Improving a minibinder against a Bacteroidales phage tail protein

The target was a phage tail protein from Bacteroidales, or possibly one domain of it.

Target sequence: MAKIICNSIEFAFLSEIRLQVLDNVILKTGYDWKKLNVKEKPVYRSEINQADAGPVAEVSVTAVTDSDPDAILKQFSSFPIVLRMKTDKATFYVGSQEYPVITEISDDKIFDNYSFKCKSSV

Starting binder sequence: SPPTEEEIEKEIERAEKKFVREIEREHRERKRERLLFRLKGGSSEELEIEIMLKYSEKVNEFAEEFNEEMNKLDKELAKAKAKS

Predicted starting complex, target first:
């Protein structure tokens, strides 16, 4: 299992993408990345699993925010997204048209605990 | 004279093709570096991630330049469409 601790996490809906080359995402003009106001550094995890069609990376990203009943991703949880994550040295992207990110949110009334999952080609 | 819609659309296509070539070149370099690491007997997941992050900075520079160009060209295209 590979693990990256990031400084920030942002999301965009697949419909907002102009162009994606490999894993790099460019949004349509007029759209911006939407920031999650995290209480702690978000964490990217990747694990390779054997599947019937060959090895596939399973990607999991976790983030924690203050509980917000009006959070965008609570209102649009069924819409597929991509993530932009930043570290001190680099920006990288999670998800694609082929492997969109699926969002799950667990609200304990104090925090929103986000779980973002997708597959990735190895 | 100001550029036509067709001229601006061709510039957009040129910029997109250039960006694709730049990204593909950096991806090939990342694959080559990973291959050389493995040929020396390396197999660390942490080092595989380090290689990915090392080259992402170069790709981000290309992406920022491309996004700035696209914002400019989209504004020019909207302006040309408003005058037609």
């Amino acid at each position: 299992m590979a693990k990256i601790i990031c400084n920030s996490i942002e999301f965009a809906f697949l419909s907002e993408i102009r162009l994606q080359v490999l894993d790099n995402v460019i949004l349509k003009t007029g759209y911006d990345w939407k920031k999650l106001n995290v209480k702690e550094k978000p964490v990217y995890r990747s694990e390779i699993n054997q599947a019937d069609a060959g090895p596939v990376a399973e990607v999991s990203v976790t983030a924690v925010t203050d509980s917000d009943p009006d959070a965008i991703l609570k209102q649009f949880s069924s819409f597929p997204i991509v993530l932009r994550m930043k570290t001190d040295k680099a920006t990288f992207y999670v998800g694609s048209q082929e492997y969109p990110v699926i969002t799950e949110i667990s609200d304990d009334k104090i925090f929103d605990n986000y779980s973002f999952k997708c597959k990735s080609s190895v | 004279s100001p550029p036509t819609e067709e001229e601006i659309e061709k510039e957009i296509e040129r910029a997109e093709k250039k960006f694709v070539r730049e990204i593909e070149r950096e991806h090939r370099e990342r694959k080559r570096e990973r291959l050389l690491f493995r040929l020396k007997g390396g197999s660390s997941e942490e080092l595989e991630i380090e290689i990915m992050l090392k080259y992402s900075e170069k790709v981000n520079e290309f992406a920022e330049e491309f996004n700035e160009e696209m914002n400019k060209l989209d504004k020019e295209l909207a302006k040309a469409k408003a005058k037609s």

All structures and binding changes described here were predicted by computation, not measured.

Trial 1 made I49Y, N67Y and D74L in helix 2 of the starting design, which served as the first reference. The result was a loss of predicted affinity. Binder I49 had packed against target A2 and I4, N67 had grazed target I26 and L27, and D74 had formed a salt bridge with target R18 and a hydrogen bond to T29. The variant could not be placed reliably. Leucine cannot make aspartate's polar bonds, but either bulky tyrosine may also have contributed.

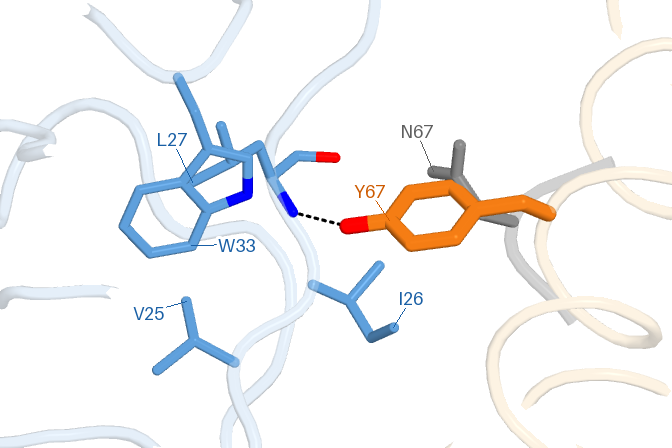
N67Y near target V25, I26, L27 and W33, with the old side chain gray, the new one orange and target residues blue. Dashes in these pictures mark polar contacts in a single prediction; the text follows the consensus of the predictions, so the two can differ.

Under L39R, in trial 2, predicted affinity hardly moved, and the reference stayed. Neither side chain at this helix 1 position kept contact with the target, which probably explains the tie, although binder E45 lost its hydrogen bond to the backbone of target A2.

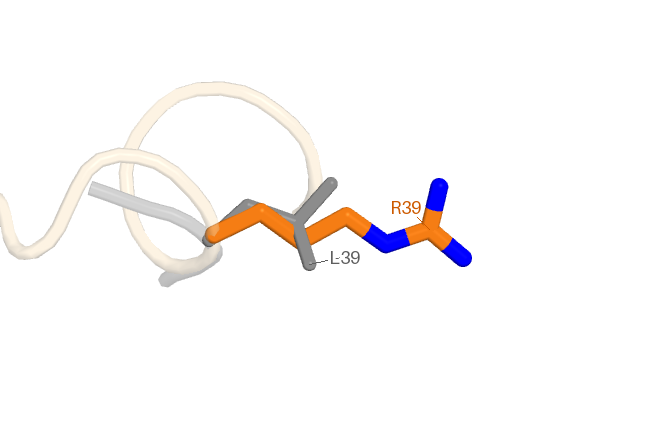
L39R, with the old binder laid onto the new pose and no target residue near enough to draw.

In trial 3, F19T, E45Y and S56T together seemed not to matter for predicted binding and were not kept. In helix 1, F19 had rested on target L19, V21 and I26, whereas threonine reached only L19. In helix 2, Y45 gave up the bonds to target M1 and A2, and T56 made no lasting contact. The binder shifted, loosening the packing of I49 and L53. New contacts may have compensated: V20 met target L19, A63 met target I26, and Y55 hydrogen-bonded to target N24.

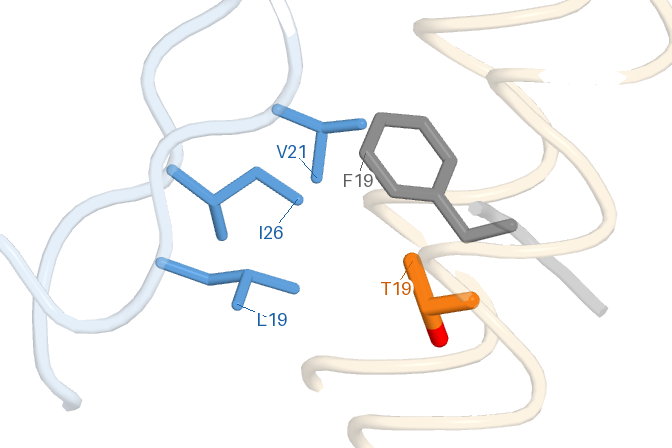
F19T beside target L19, V21 and I26.

Trial 4 made E16F, and computed binding weakened relative to the reference. E16, in helix 1, had only brushed target L19. An aromatic ring might seem a good partner for leucine, but no dependable pose emerged, and the contacts did not explain the loss.

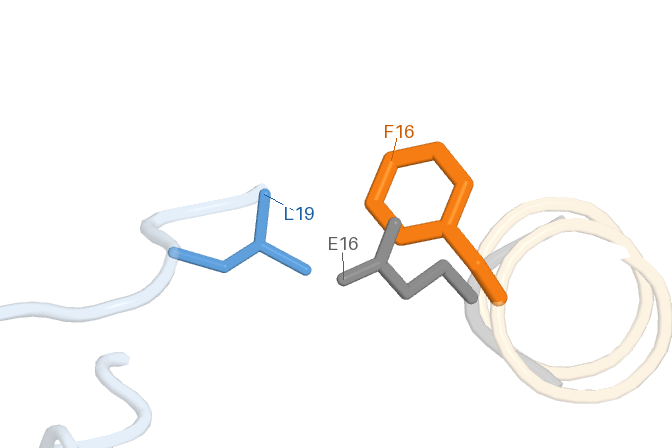
E16F beside target L19.

Trial 5, N71T, gave about equal predicted affinity and was not adopted. N71, in helix 2, had hydrogen-bonded to target loop residue T29, which the shorter threonine scarcely reached. That bond therefore appeared to add little, as is common where water can substitute.

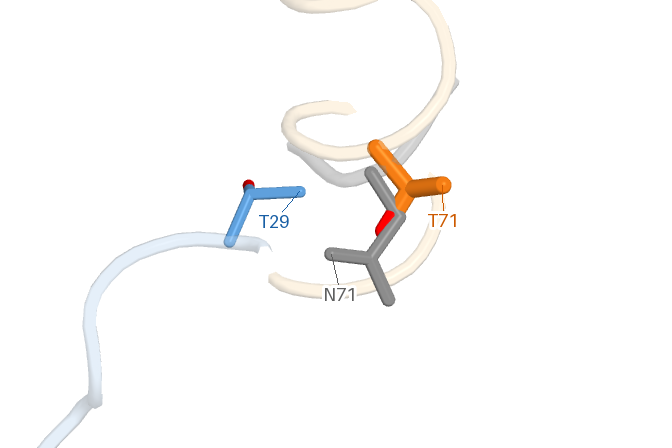
N71T beside target T29.

With E16W, in trial 6, modelled affinity moved downward. Again a glancing contact with target L19 gave way to an uncertain pose. Since both aromatics fared worse, the position may have disfavored bulk or benefited from glutamate's charge.

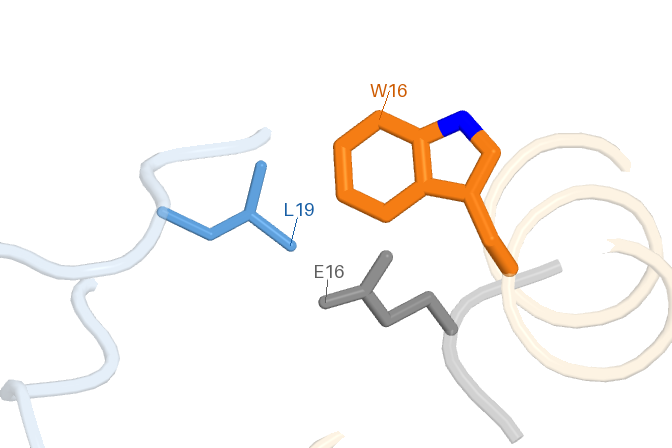
E16W beside target L19.

In trial 7, I23W, H27I and N60Y seemed to hurt predicted binding. In helix 1, I23 had packed against target V21 and L22, and H27 against that same leucine. In helix 2, N60 had lightly touched target T91 and Y93. Tryptophan may have been too large for a site that isoleucine already filled, but the pose was unreliable and no mutation could be singled out.

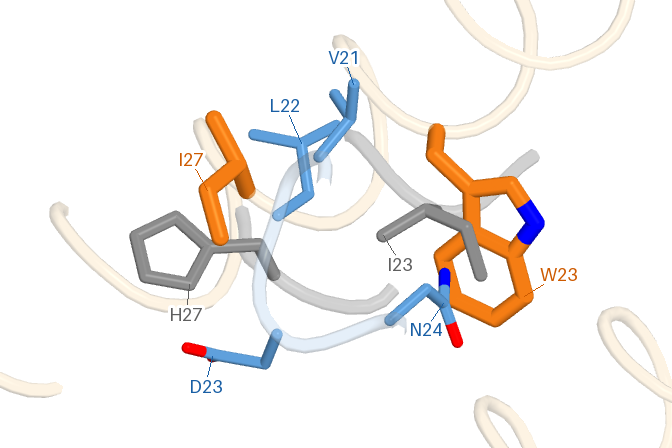
I23W and H27I beside target V21, L22, D23 and N24.

Trial 8 combined E45L, S56V and F66L in helix 2, and binding was predicted to be weaker than the reference's. E45 had hydrogen-bonded to the backbone of target M1 and A2, S56 had skimmed target A90 and T91, and F66 had covered target L19 and I26. The new contacts could not be established. Losing polar bonds at 45 or hydrophobic coverage at 66 were both plausible costs.

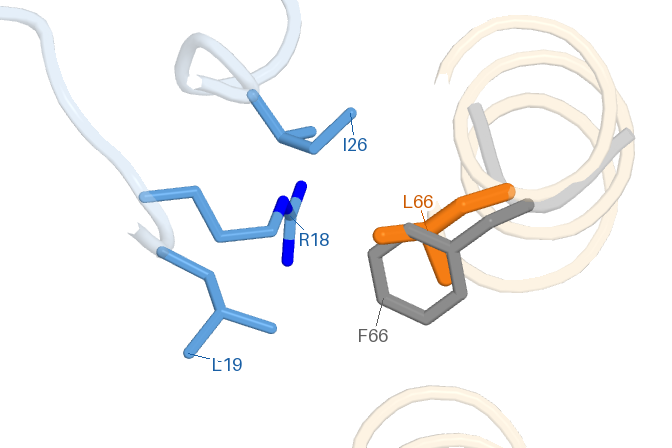
F66L near target R18, L19 and I26, with the variant laid onto the earlier design's pose.

Trial 9, with E45L, N60F and D74Q, brought a loss of predicted affinity. No trustworthy pose was found, so the reasons remained inferences. Leucine could not replace E45's hydrogen bonds, neutral glutamine could not form the salt bridge with target R18, and phenylalanine added bulk near target T91.

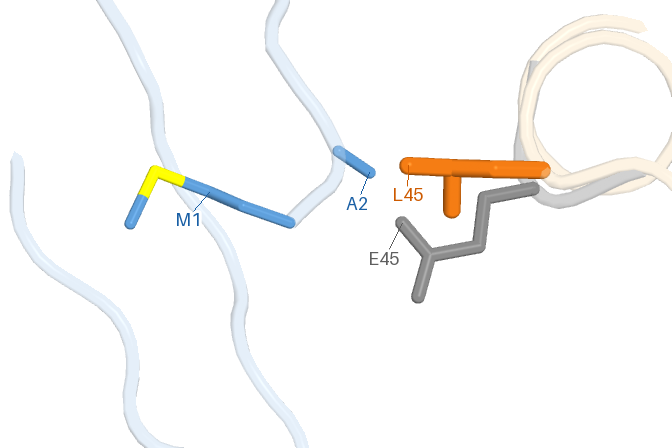
E45L near target M1 and A2, with the variant laid onto the earlier design's pose.

Under E16L, E57T and N60M, in trial 10, expected affinity fell. The original residues had made only marginal contact: E16 with target L19, E57 with target K89 and A90, and N60 with target T91 and Y93. The variant's placement was uncertain, and these faint contacts offered no clear explanation.

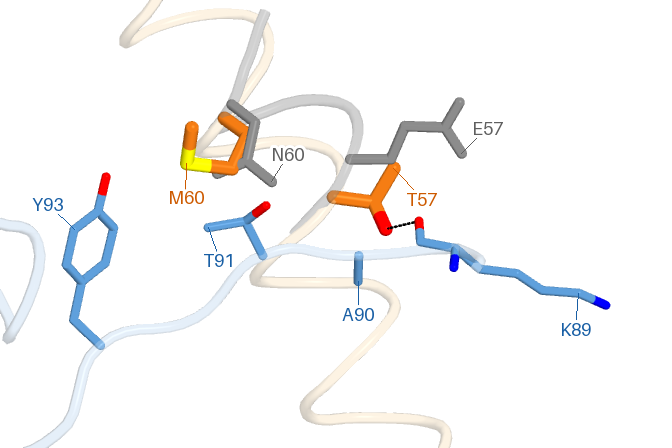
N60M and E57T beside target K89, A90, T91 and Y93.

In trial 11, E45Q and E57A seemed to help predicted binding greatly, and the variant became the reference. Q45 kept a hydrogen bond to the backbone of target M1 and exchanged the one to A2 for one to I48. A57, like the glutamate before it, only grazed target K89 and A90, while binder N71 lost its bond to target T29. Glutamine can both donate and accept hydrogen bonds, which may have suited exposed backbone, and alanine favors helices. Neither mutation was tested alone, so the gain belonged to the pair.

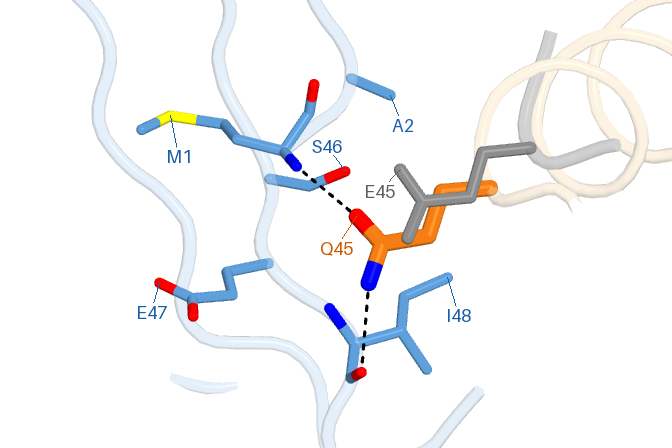
E45Q among target M1, A2, S46, E47 and I48.

Trial 12 added S56H, and computed binding improved, making this the new reference. The small serine in helix 2 had hardly reached target A90, T91 and F92. Histidine packed against F92 and hydrogen-bonded to target loop residue D23, suggesting that a polar ring suited a site with both aromatic and acidic neighbors. Elsewhere, binder V20 met target V21 and Y55 bonded to target N24, while I23 let go of target L22.

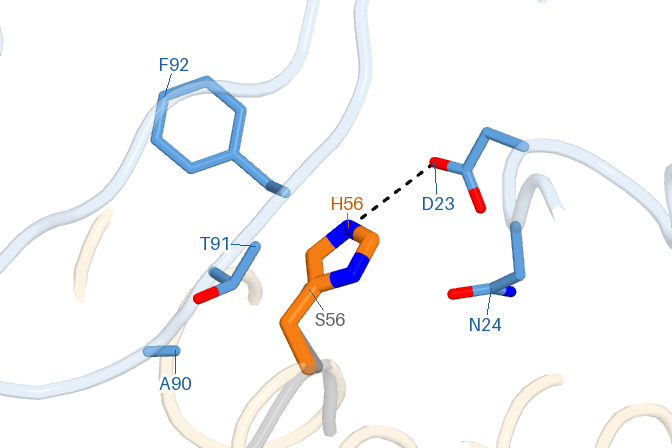
S56H among target D23, N24, A90, T91 and F92.

Trial 13, M52T with N60M, produced a large loss of predicted affinity. In the reference's helix 2, M52 packed against target strand residues I4 and F92, and N60 now lay against target T91 and hydrogen-bonded to its backbone. The variant had no reliable pose. Threonine was probably too short to fill methionine's place, and the M60 side chain could not replace that hydrogen bond. Either could have been responsible.

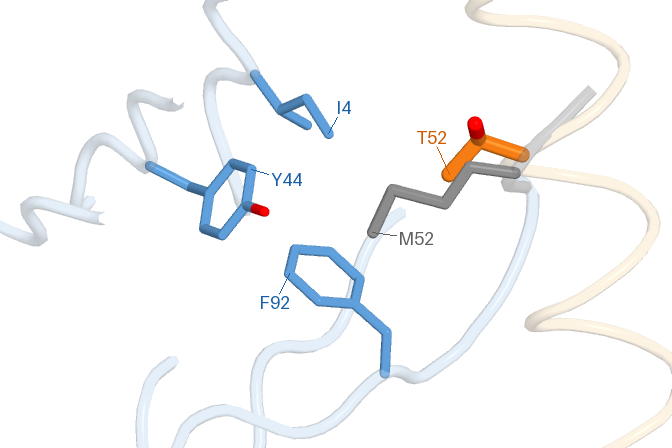
M52T near target I4, Y44 and F92, with the variant laid onto the earlier design's pose.

Under E24Y, I49F and N67T, in trial 14, predicted affinity moved upward, and all three joined the reference. In helix 1, E24 had made no lasting contact, whereas Y24 lay on target V21 and L22. F49 retained isoleucine's contacts with target A2 and I4 and extended to K3, Y44 and S46. T67 only brushed target I26, against which N67 had packed. Binder I23, E46 and H56 gained packing on target L22, A2 and D23 respectively, although Q45 lost its bond to target M1. Broader coverage by the aromatic rings was a likely explanation, but no mutation was isolated.

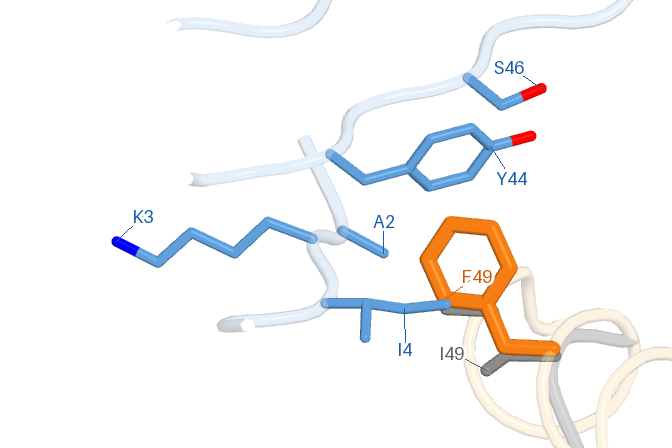
I49F among target A2, K3, I4, Y44 and S46.

In trial 15, H27E and M70L appeared to hurt predicted binding severely. Both positions kept their partners, 27 against target L22 and 70 against target R18. However, binder R30 lost its salt bridge with target D23, and Q45 and E46 left target A2, although V59 gained contact with target N24. A new negative charge near that salt bridge may have disturbed it, but M70L could not be ruled out.

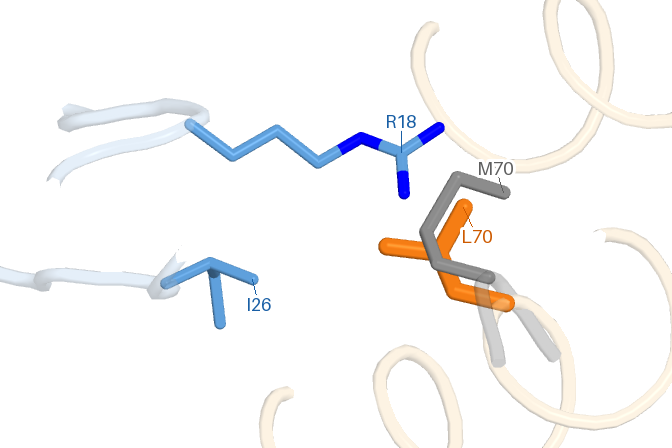
M70L beside target R18 and I26.

Trial 16 made N71A, which left modelled binding essentially unchanged relative to the reference and was not kept. N71 had by then regained its hydrogen bond to target T29. Alanine removed it, and binder D74 also stopped packing against T29. As with N71T, the bond appeared dispensable.

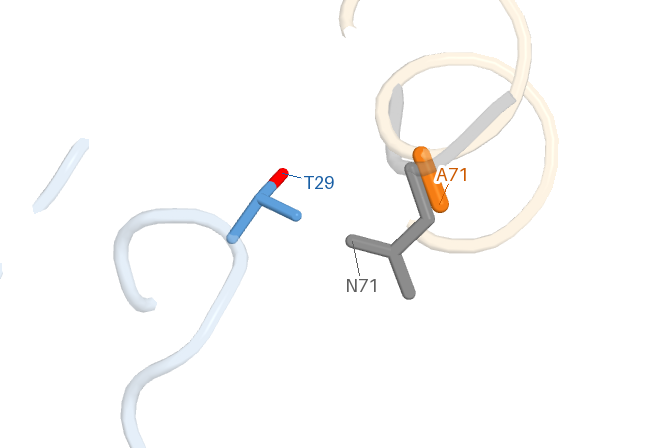
N71A beside target T29.

Trial 17, Q45F, gave a large drop in predicted affinity. Q45 had packed against target A2, but phenylalanine found no steady partner. Binder E46 and F49 also lost contact with A2, and R30 lost its salt bridge with target D23, while V59 met target N24. The ring may have unsettled the fit around the target's N-terminus without offering anything in return.

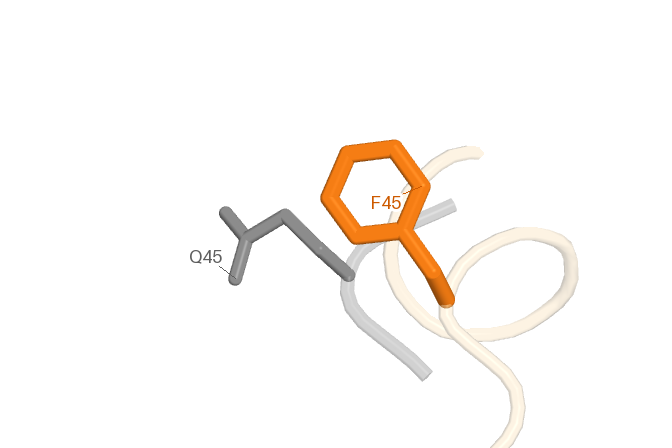
Q45F, with the old binder laid onto the new pose and no target residue near enough to draw.

The best design was the reference from trial 14, carrying E24Y, E45Q, I49F, S56H, E57A and N67T. Its predicted binding was far better than the starting design's, and its interface was modelled with confidence.

Final binder sequence: SPPTEEEIEKEIERAEKKFVREIYREHRERKRERLLFRLKGGSSQELEFEIMLKYHAKVNEFAEEFTEEMNKLDKELAKAKAKS

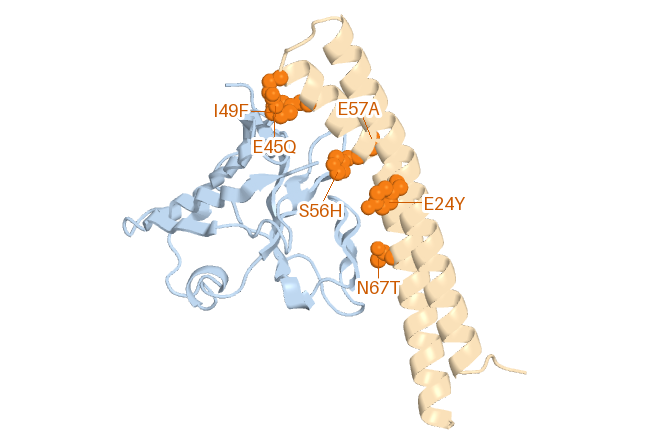
The whole final complex, with the target pale blue, the binder pale orange and side chains that differ from the start as orange spheres.

Overall, the predictions favored hydrophobic and aromatic side chains over two regions of the target. Binder F19, V20, I23, Y24, H27 and F66 covered the surface formed by target L19, V21, L22 and I26. Binder F49 spread over target A2, I4 and Y44, with M52 and L53 on nearby target F92. Around this packing, the favored design placed matched polar groups: glutamine at 45 by the target's N-terminus, histidine at 56 between target D23 and F92, Y55 bonded to target N24, and N60 bonded to the backbone of target T91. Binder R30 and D74 supplied opposite charges for target D23 and R18. Small residues sufficed at binder positions 57 and 67, and positions 39 and 71 tolerated the changes tried.

The predictions disfavored aromatic rings at binder position 16 and phenylalanine in place of Q45. They also went against every combination that replaced binder H27, N60 or D74 or shortened M52 or F66, though those mutations were never tested singly. Added bulk was favored where it reached more target surface, and was best avoided where it had no clear partner.